Side-chain swaps in a minibinder against a bacterial GAF domain-containing protein

Target, a bacterial GAF domain-containing protein: MDAESKEKRYRRIAQQLSELFVKTKDPIARMATLVALVHHKMPGFSWTGFYLLREPQQPGAEPDLVVGPYQGPLACLWLPPHQGVCWAGVDRGEVVIVPDVHAFPGHIACDPRSRSEIVVPLRDGSGRVVGVLDVDSWKPANFDEVDGEWLSRLVAMIYQ

Starting binder: SFNGLSIEEVIARLREVERRARTAPESELEALQDELEDLLSAARHRLKQAGDEAAHDIAQQADVEFNRQFLRADADGQRETLARYAREVAELLQ

Predicted starting complex, target first:
């Protein structure tokens, strides 16, 4: 899909989310709604969901990434700290685009069909990373910088 | 813009998409999807203005389901999906 067509689809989704988000400020409802729209309206979105940072139960323990709202096949319930694409997004605080997950050191294969992945940091109202949006595709190289820019804009709406 | 179309104009355009989709060459199916998306947006806008929350919710679900089916179908399935959702939303507006 060319960049112009992709941007037009994202603009429609952004407008729909803006209208739906008037109905609630609840971050969980907003995450679930965002996931449902992008998963079903963007090509190659084979699994779409959030992973959320959970405060450690004990002092000194590492936080966990726990699966939040999602669409698609069953996912990993938890992601080990500092491993895989989702944790790279958390640790770097930036979008991570992976054209080939098999070439990504430490990739965690929750579904063996996954070929490419994009991870977008989720920030709360203070700007702190509190999780990520994660999208997997069964197609190689499904995501580019247009996806990164637009998904970042959409995710930024969650805590607004 | 499609937001300036009357309900009758939106219905007429939806019925034209239904007709065109049945015989559209594969090369035109993406453009028809794009046109149907714009008409679905206009339909939702008119239903919201009318205060018909139930029909607005149905139109929102139709938009998502149309895209889910279209993006997962071959060309023949895409023609059928375009035609069906164009017809169903036109009927919803009536």

All structures and outcomes described here were predicted computationally, and none was tested by experiment.

(1) The first round swapped E to Q at position 37, in the binder's second helix. The variant probably bound the target about as well as the starting design, which remained the incumbent. E37 had rested against target R12 and formed a salt bridge with target K41; the neutral amide kept the packing but gave up the bridge. New salt bridges from binder R44 to target E19 and from binder D57 to target K23 may have offset the loss.

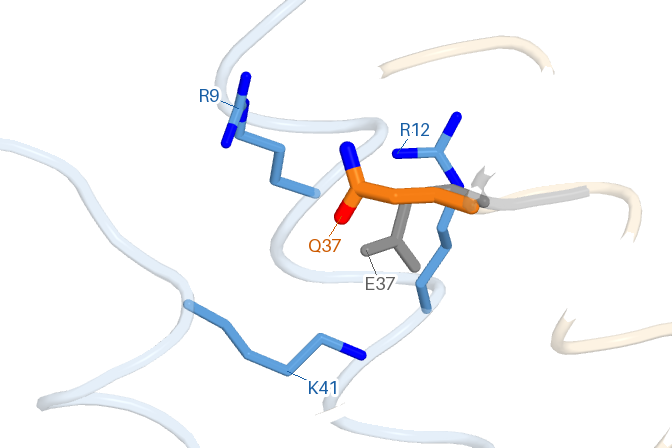
E to Q at position 37 beside target R9, R12 and K41, with the old side chain in gray, the new one in orange and target residues in blue. These views use one predicted model apiece and draw its polar contacts as dashes; the text goes by what most predictions agree on, which may be fewer bonds.

(2) Introduced into the third helix, Q to H at position 60 improved the predicted affinity, and the variant became the incumbent. The glutamine had only hydrogen-bonded to target Q16. Histidine bonded to target Q16 and E19 and lay against both, as well as against target L20, suggesting that a flat ring with polar nitrogens suited this partly polar, partly hydrophobic patch. Binder R44 and D57 again paired with target E19 and K23, and binder V64 reached target L37, although packing against target K8 and M42 was lost.

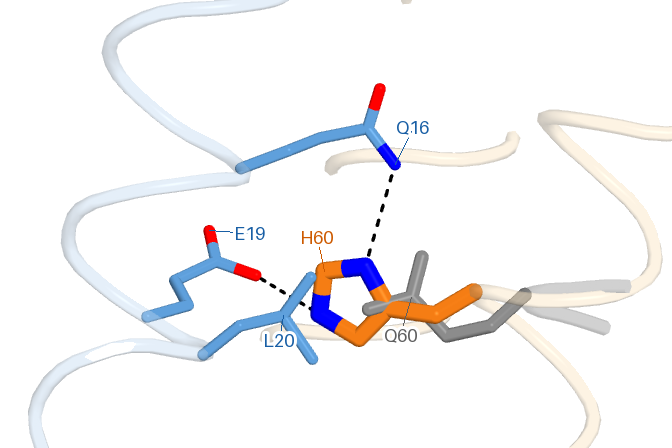
Q to H at position 60, with target Q16, E19 and L20.

(3) A to G at position 21, S to T at position 41, K to R at position 48 and H to Y at position 56, applied together, yielded a tighter predicted binder, and all were carried forward in the new incumbent. Binder K48 had made no lasting contact, and H56 had only grazed target E19 and K23. Their replacements both engaged target E19, R48 through a salt bridge and Y56 through a hydrogen bond, and binder H45 bonded to it as well. Binder D34 and D38 gained contacts with target K8, while positions 21 and 41 made no stable contact before or after. Surrounding the E19 carboxylate of the target with long-reaching donors plausibly helped, but no single swap could be credited.

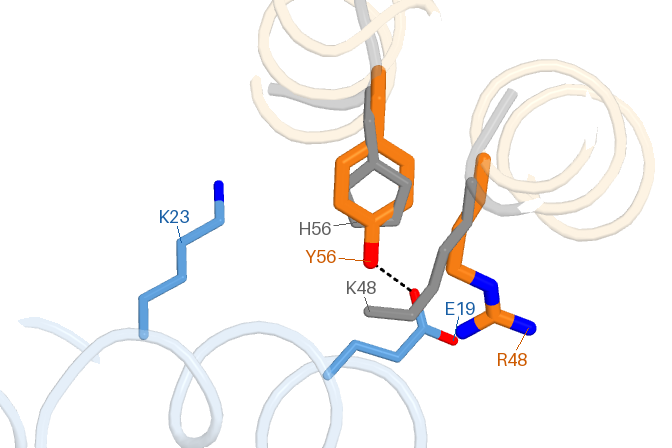
H to Y at position 56 and K to R at position 48, with target E19 and K23.

(4) With N to W at position 67, in the third helix, the design likely ranked far below the incumbent as a binder, and the swap was dropped. Tryptophan kept the asparagine's packing against target K41 and also reached target R9. However, binder Q33 lost its hydrogen bond to that arginine, and the backbone bond between binder R68 and target H40 disappeared. The bulky indole may have crowded a site better fitted to a small side chain.

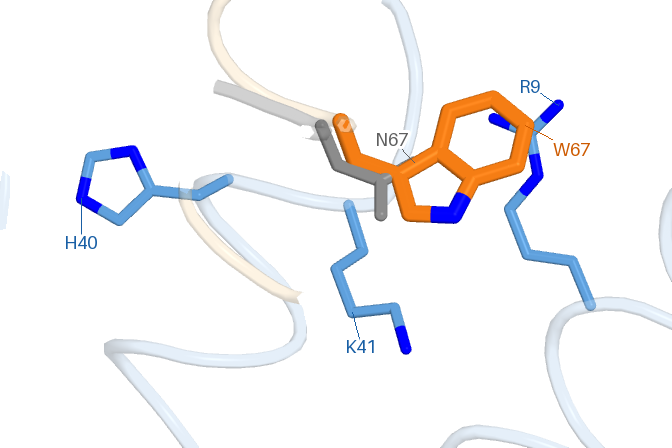
N to W at position 67, with target R9, H40 and K41.

(5) As long as it carried Q to R at position 33, Y to L at position 56, D to S at position 63 and L to F at position 71, the binder was expected to underperform the incumbent by a wide margin. The set was discarded. Position 33, in the second helix, exchanged a hydrogen bond to target R9 for a positive charge near target R9 and R12. Binder L56 lacked the tyrosine's bond to target E19, and S63 reduced the salt bridge with target K41 to a hydrogen bond. Binder F71 still touched target K41 and P43 but traded M42 for R9. Repulsion and weakened polar contacts were plausible causes, although this round could not separate them.

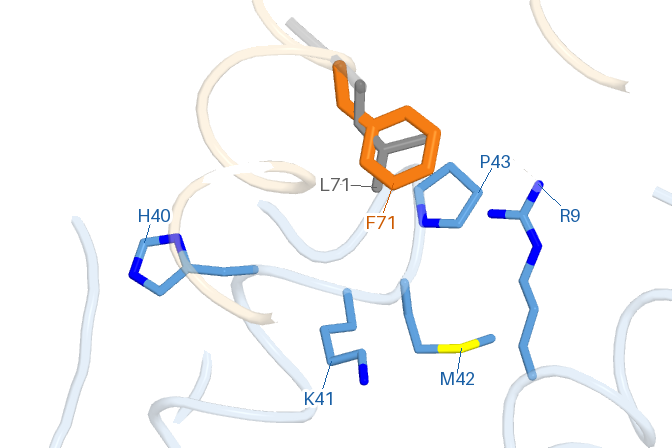
L to F at position 71, with target R9, H40, K41, M42 and P43.

(6) The variant with H to K at position 60 probably bound the target far worse, so histidine stayed. Lysine lost the ring's hydrogen bonds to target Q16 and its packing against target Q16, E19 and L20, and it placed a positive charge near target K23. Binder R44 and Y56 also let go of target E19, as did binder D57 of target K23. Lost packing and repulsion together appeared to unsettle the whole patch.

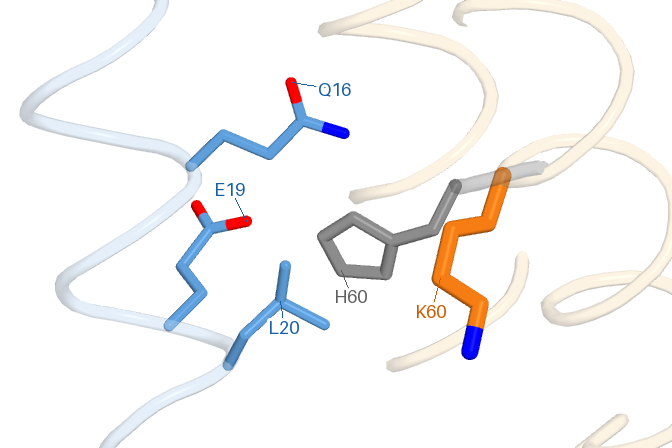
H to K at position 60, with target Q16, E19 and L20.

(7) Introduced together, Q to D at position 33, E to Q at position 37, D to W at position 57 and D to H at position 63 severely compromised the predicted affinity, and none was kept. The variant could not be placed reliably on the target, so its contacts were unknown. In the incumbent, Q33 had bonded to target R9, E37 and D63 had paired with target K41, and D57 with target K23. The swap at position 37 had been tolerated alone in the starting design, but removing both acidic partners of target K41, along with that of K23, may have been too much.

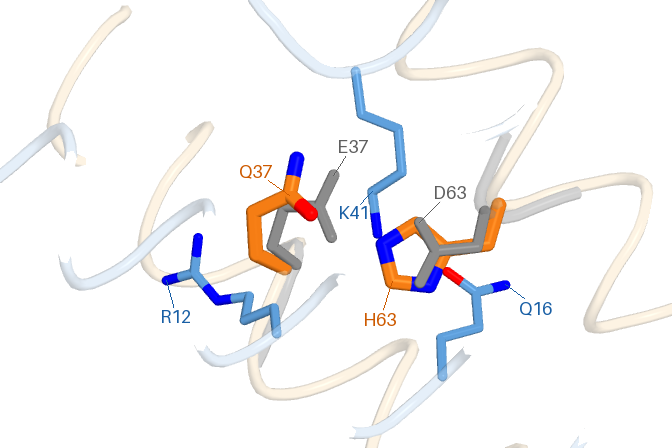
E to Q at position 37 and D to H at position 63, overlaid on the earlier design's pose, with target R12, Q16 and K41.

(8) R to F at position 44, applied to the second helix, yielded a looser predicted binder and was not retained. Arginine had formed a salt bridge with target E19, whereas phenylalanine leaned on target Q16. Binder H60 lost its backbone hydrogen bond with target Q16 and its packing against target E19. New contacts from binder Y56 to target K23 and from binder D63 to target Q16 apparently did not make up for these losses.

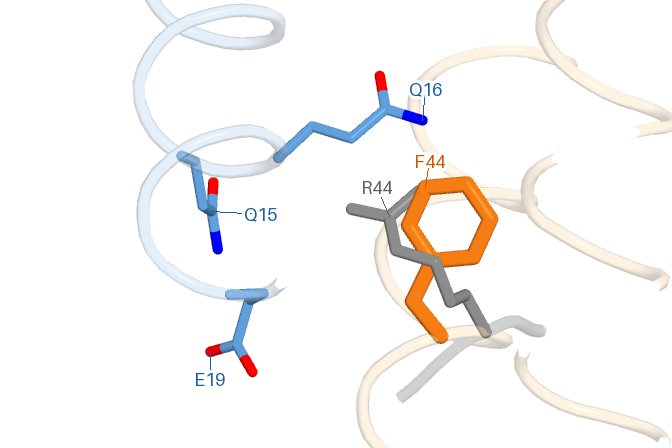
R to F at position 44, with target Q15, Q16 and E19.

(9) With E to K at position 37, R to A at position 68, L to W at position 71 and R to M at position 72, the design likely ranked far below the incumbent, which stood. No trustworthy model of the complex emerged. The swaps reversed a charge facing target R12 and K41, shortened a side chain lying against target H40, enlarged one lying against target K41, M42 and P43, and replaced one that only skimmed target H39 and H40. The charge reversal was a natural suspect, but its share was not isolated here.

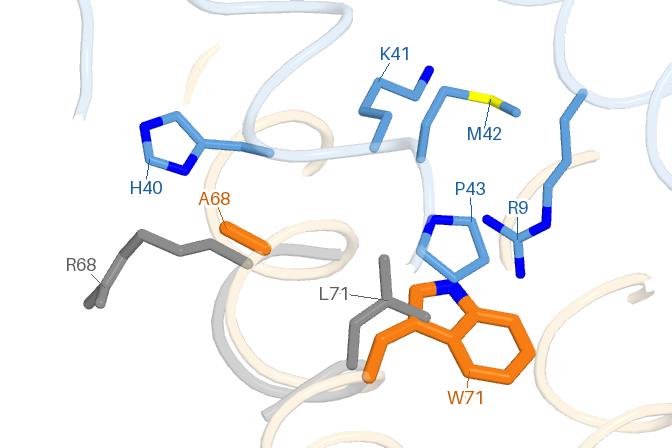
L to W at position 71 and R to A at position 68, overlaid on the earlier design's pose, with target R9, H40, K41, M42 and P43.

(10) Carrying H to N at position 45, Y to L at position 56, D to E at position 57 and H to E at position 60, the binder was expected to underperform the incumbent, and the swaps were set aside. Positions 45 and 56 lost their hydrogen bonds to target E19, and position 57 lost its bridge to target K23 despite keeping its charge. Binder E60 merely brushed target L20 and K23, in place of the histidine's close fit, and binder R44 parted from target E19. The thinning of this polar network probably explained the decline, though no one swap could be blamed.

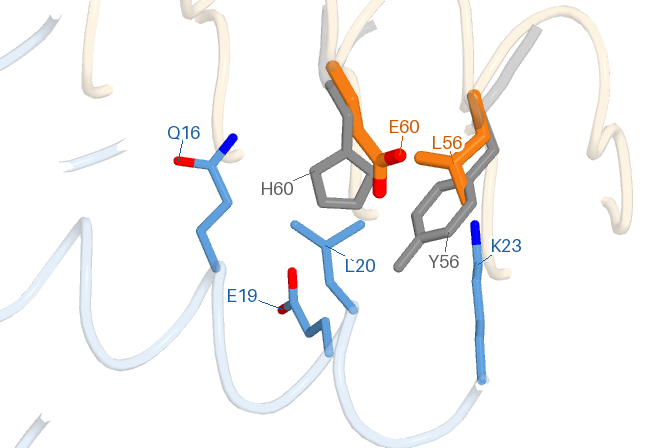
H to E at position 60 and Y to L at position 56, with target Q16, E19, L20 and K23.

(11) The variant with H to D at position 60 probably bound the target far worse and was dropped. Aspartate kept a hydrogen bond to target Q16 but none of the ring's packing, and binder R44 and H45 lost their hold on target E19. A short acid likely covered the patch poorly and repelled that glutamate. Together with the lysine result, this suggested that the site rewarded histidine's shape and hydrogen bonding over a full charge of either sign.

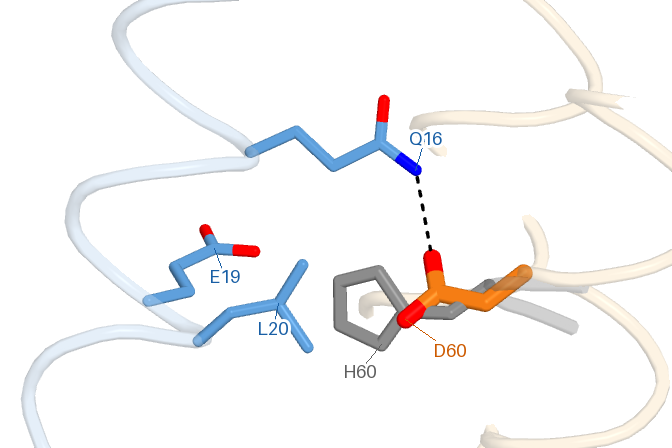
H to D at position 60, with target Q16, E19 and L20.

(12) Introduced into the binder, R to E at position 44 sharply lowered the computed affinity, and arginine was retained. The bound arrangement was too uncertain for new contacts to be read. Because the arginine had paired with target E19, an acid there presumably turned attraction into repulsion. That reading fitted the order at this position, with positive arginine ahead of neutral phenylalanine and negative glutamate last.

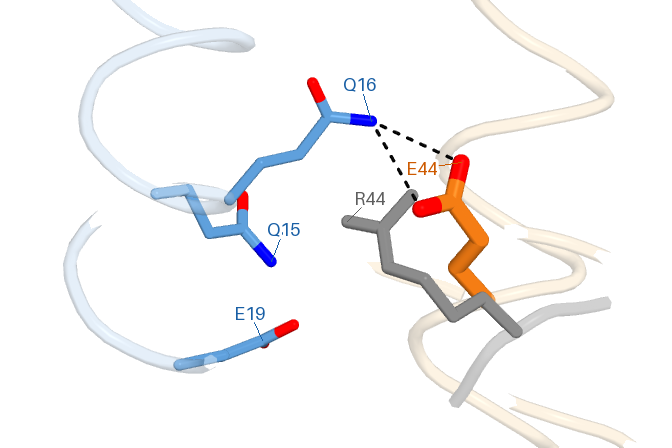
R to E at position 44, overlaid on the earlier design's pose, with target Q15, Q16 and E19.

(13) L to F at position 71, applied alone in the third helix, yielded a binder predicted to be roughly equivalent to the incumbent, which stayed in place. Leucine had lain against target K41 and the loop residues M42 and P43, whereas phenylalanine touched only the proline. Backbone hydrogen bonds between binder H60 and target Q16 and between binder R68 and target H40 were lost, while binder R44 gained packing against target Q16. Neither bond therefore seemed indispensable, and this swap by itself was unlikely to explain the large drop in round 5.

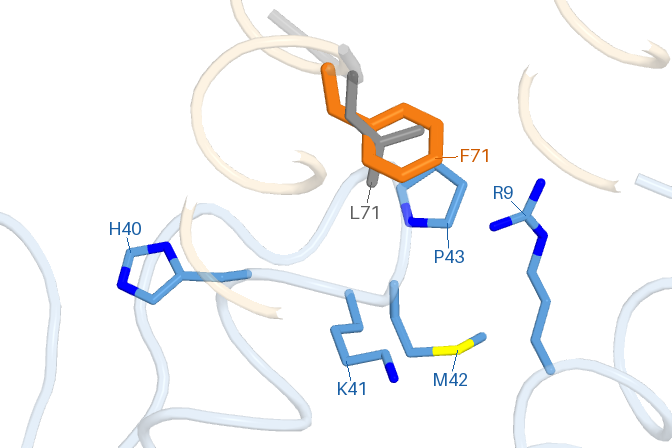
L to F at position 71, with target R9, H40, K41, M42 and P43.

(14) With V to P at position 64, the design likely ranked below the incumbent as a binder, so valine was kept. Valine had nestled against target L37 and H40. Proline held only the leucine, and binder L71 lost contact with target K41 and M42. Since proline lacks the amide hydrogen that a helix uses for bonding, it may also have distorted this stretch of the third helix.

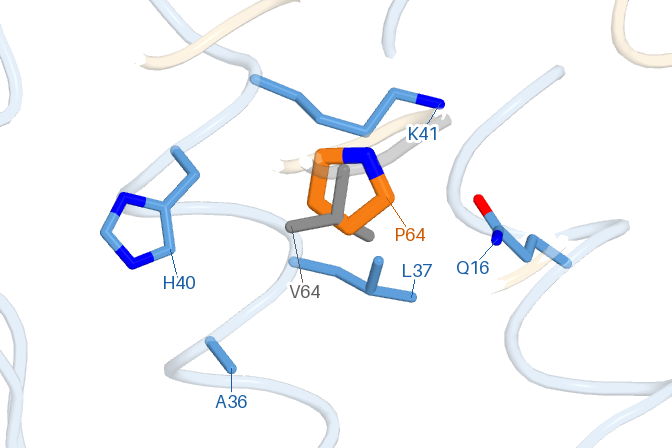
V to P at position 64, with target Q16, A36, L37, H40 and K41.

(15) As long as E to K at position 37 was included, the binder was expected to trail the incumbent by a large margin, and the swap was discarded. The variant had no dependable placement on the target. Glutamate had sat against target R12 and bridged to target K41, so lysine would presumably have been repelled by both. Given the tolerance of glutamine in round 1, avoiding a positive charge here seemed to matter more than keeping the salt bridge. This swap alone could have accounted for the drop in round 9.

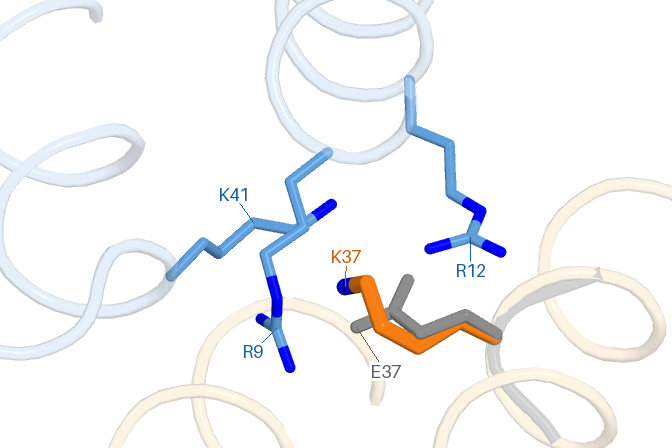
E to K at position 37, overlaid on the earlier design's pose, with target R9, R12 and K41.

(16) The variant with R to Q at position 72 probably bound the target about equally, and the incumbent was unchanged. This third-helix arginine had made only glancing contact with target H39 and H40, and glutamine made none that persisted. The position appeared to lie at the rim of the interface, where little was at stake.

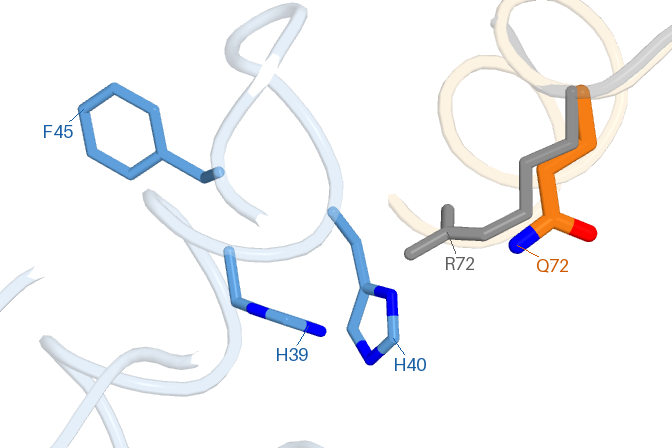
R to Q at position 72, with target H39, H40 and F45.

The best design overall was the incumbent from round 3, which was predicted to bind far better than the start. It combined Q to H at position 60 with A to G at position 21, S to T at position 41, K to R at position 48 and H to Y at position 56, and its interface was modelled with confidence.

Final binder: SFNGLSIEEVIARLREVERRGRTAPESELEALQDELEDLLTAARHRLRQAGDEAAYDIAHQADVEFNRQFLRADADGQRETLARYAREVAELLQ

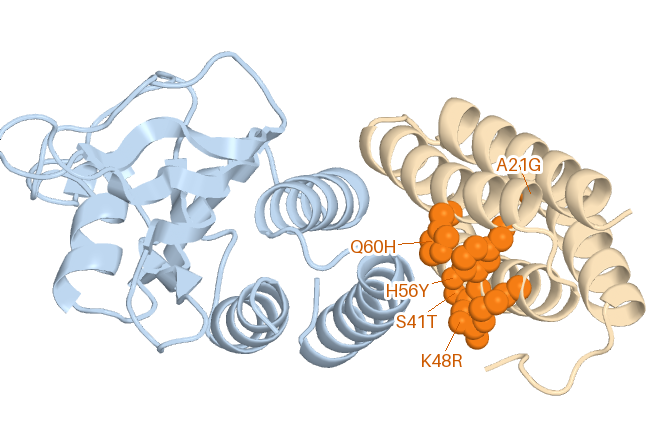
The whole final complex, with the target in pale blue, the binder in pale orange and the side chains that differ from the start as orange spheres.

Taken together, the predictions favored a binder whose second and third helices matched the target's charges patch by patch. The basic target residues K8, R12 and K41 were met by acids at binder positions 34, 37, 38 and 63, and target R9 by binder Q33. Target E19 called for positive charges and hydrogen-bond donors, supplied by binder R44, H45, R48 and Y56, while binder D57 paired with target K23. The clearest single preference was for histidine at position 60, bonded to target Q16 and packed against target Q16, E19 and L20. Binder V64, N67, R68 and L71 covered target L37 and H40 to P43, with valine favored at 64, a small side chain at 67, and either leucine or phenylalanine accepted at 71. The predictions argued against a positive charge at position 37, an acid or a hydrophobic ring at 44, lysine or aspartate at 60, proline at 64 and tryptophan at 67.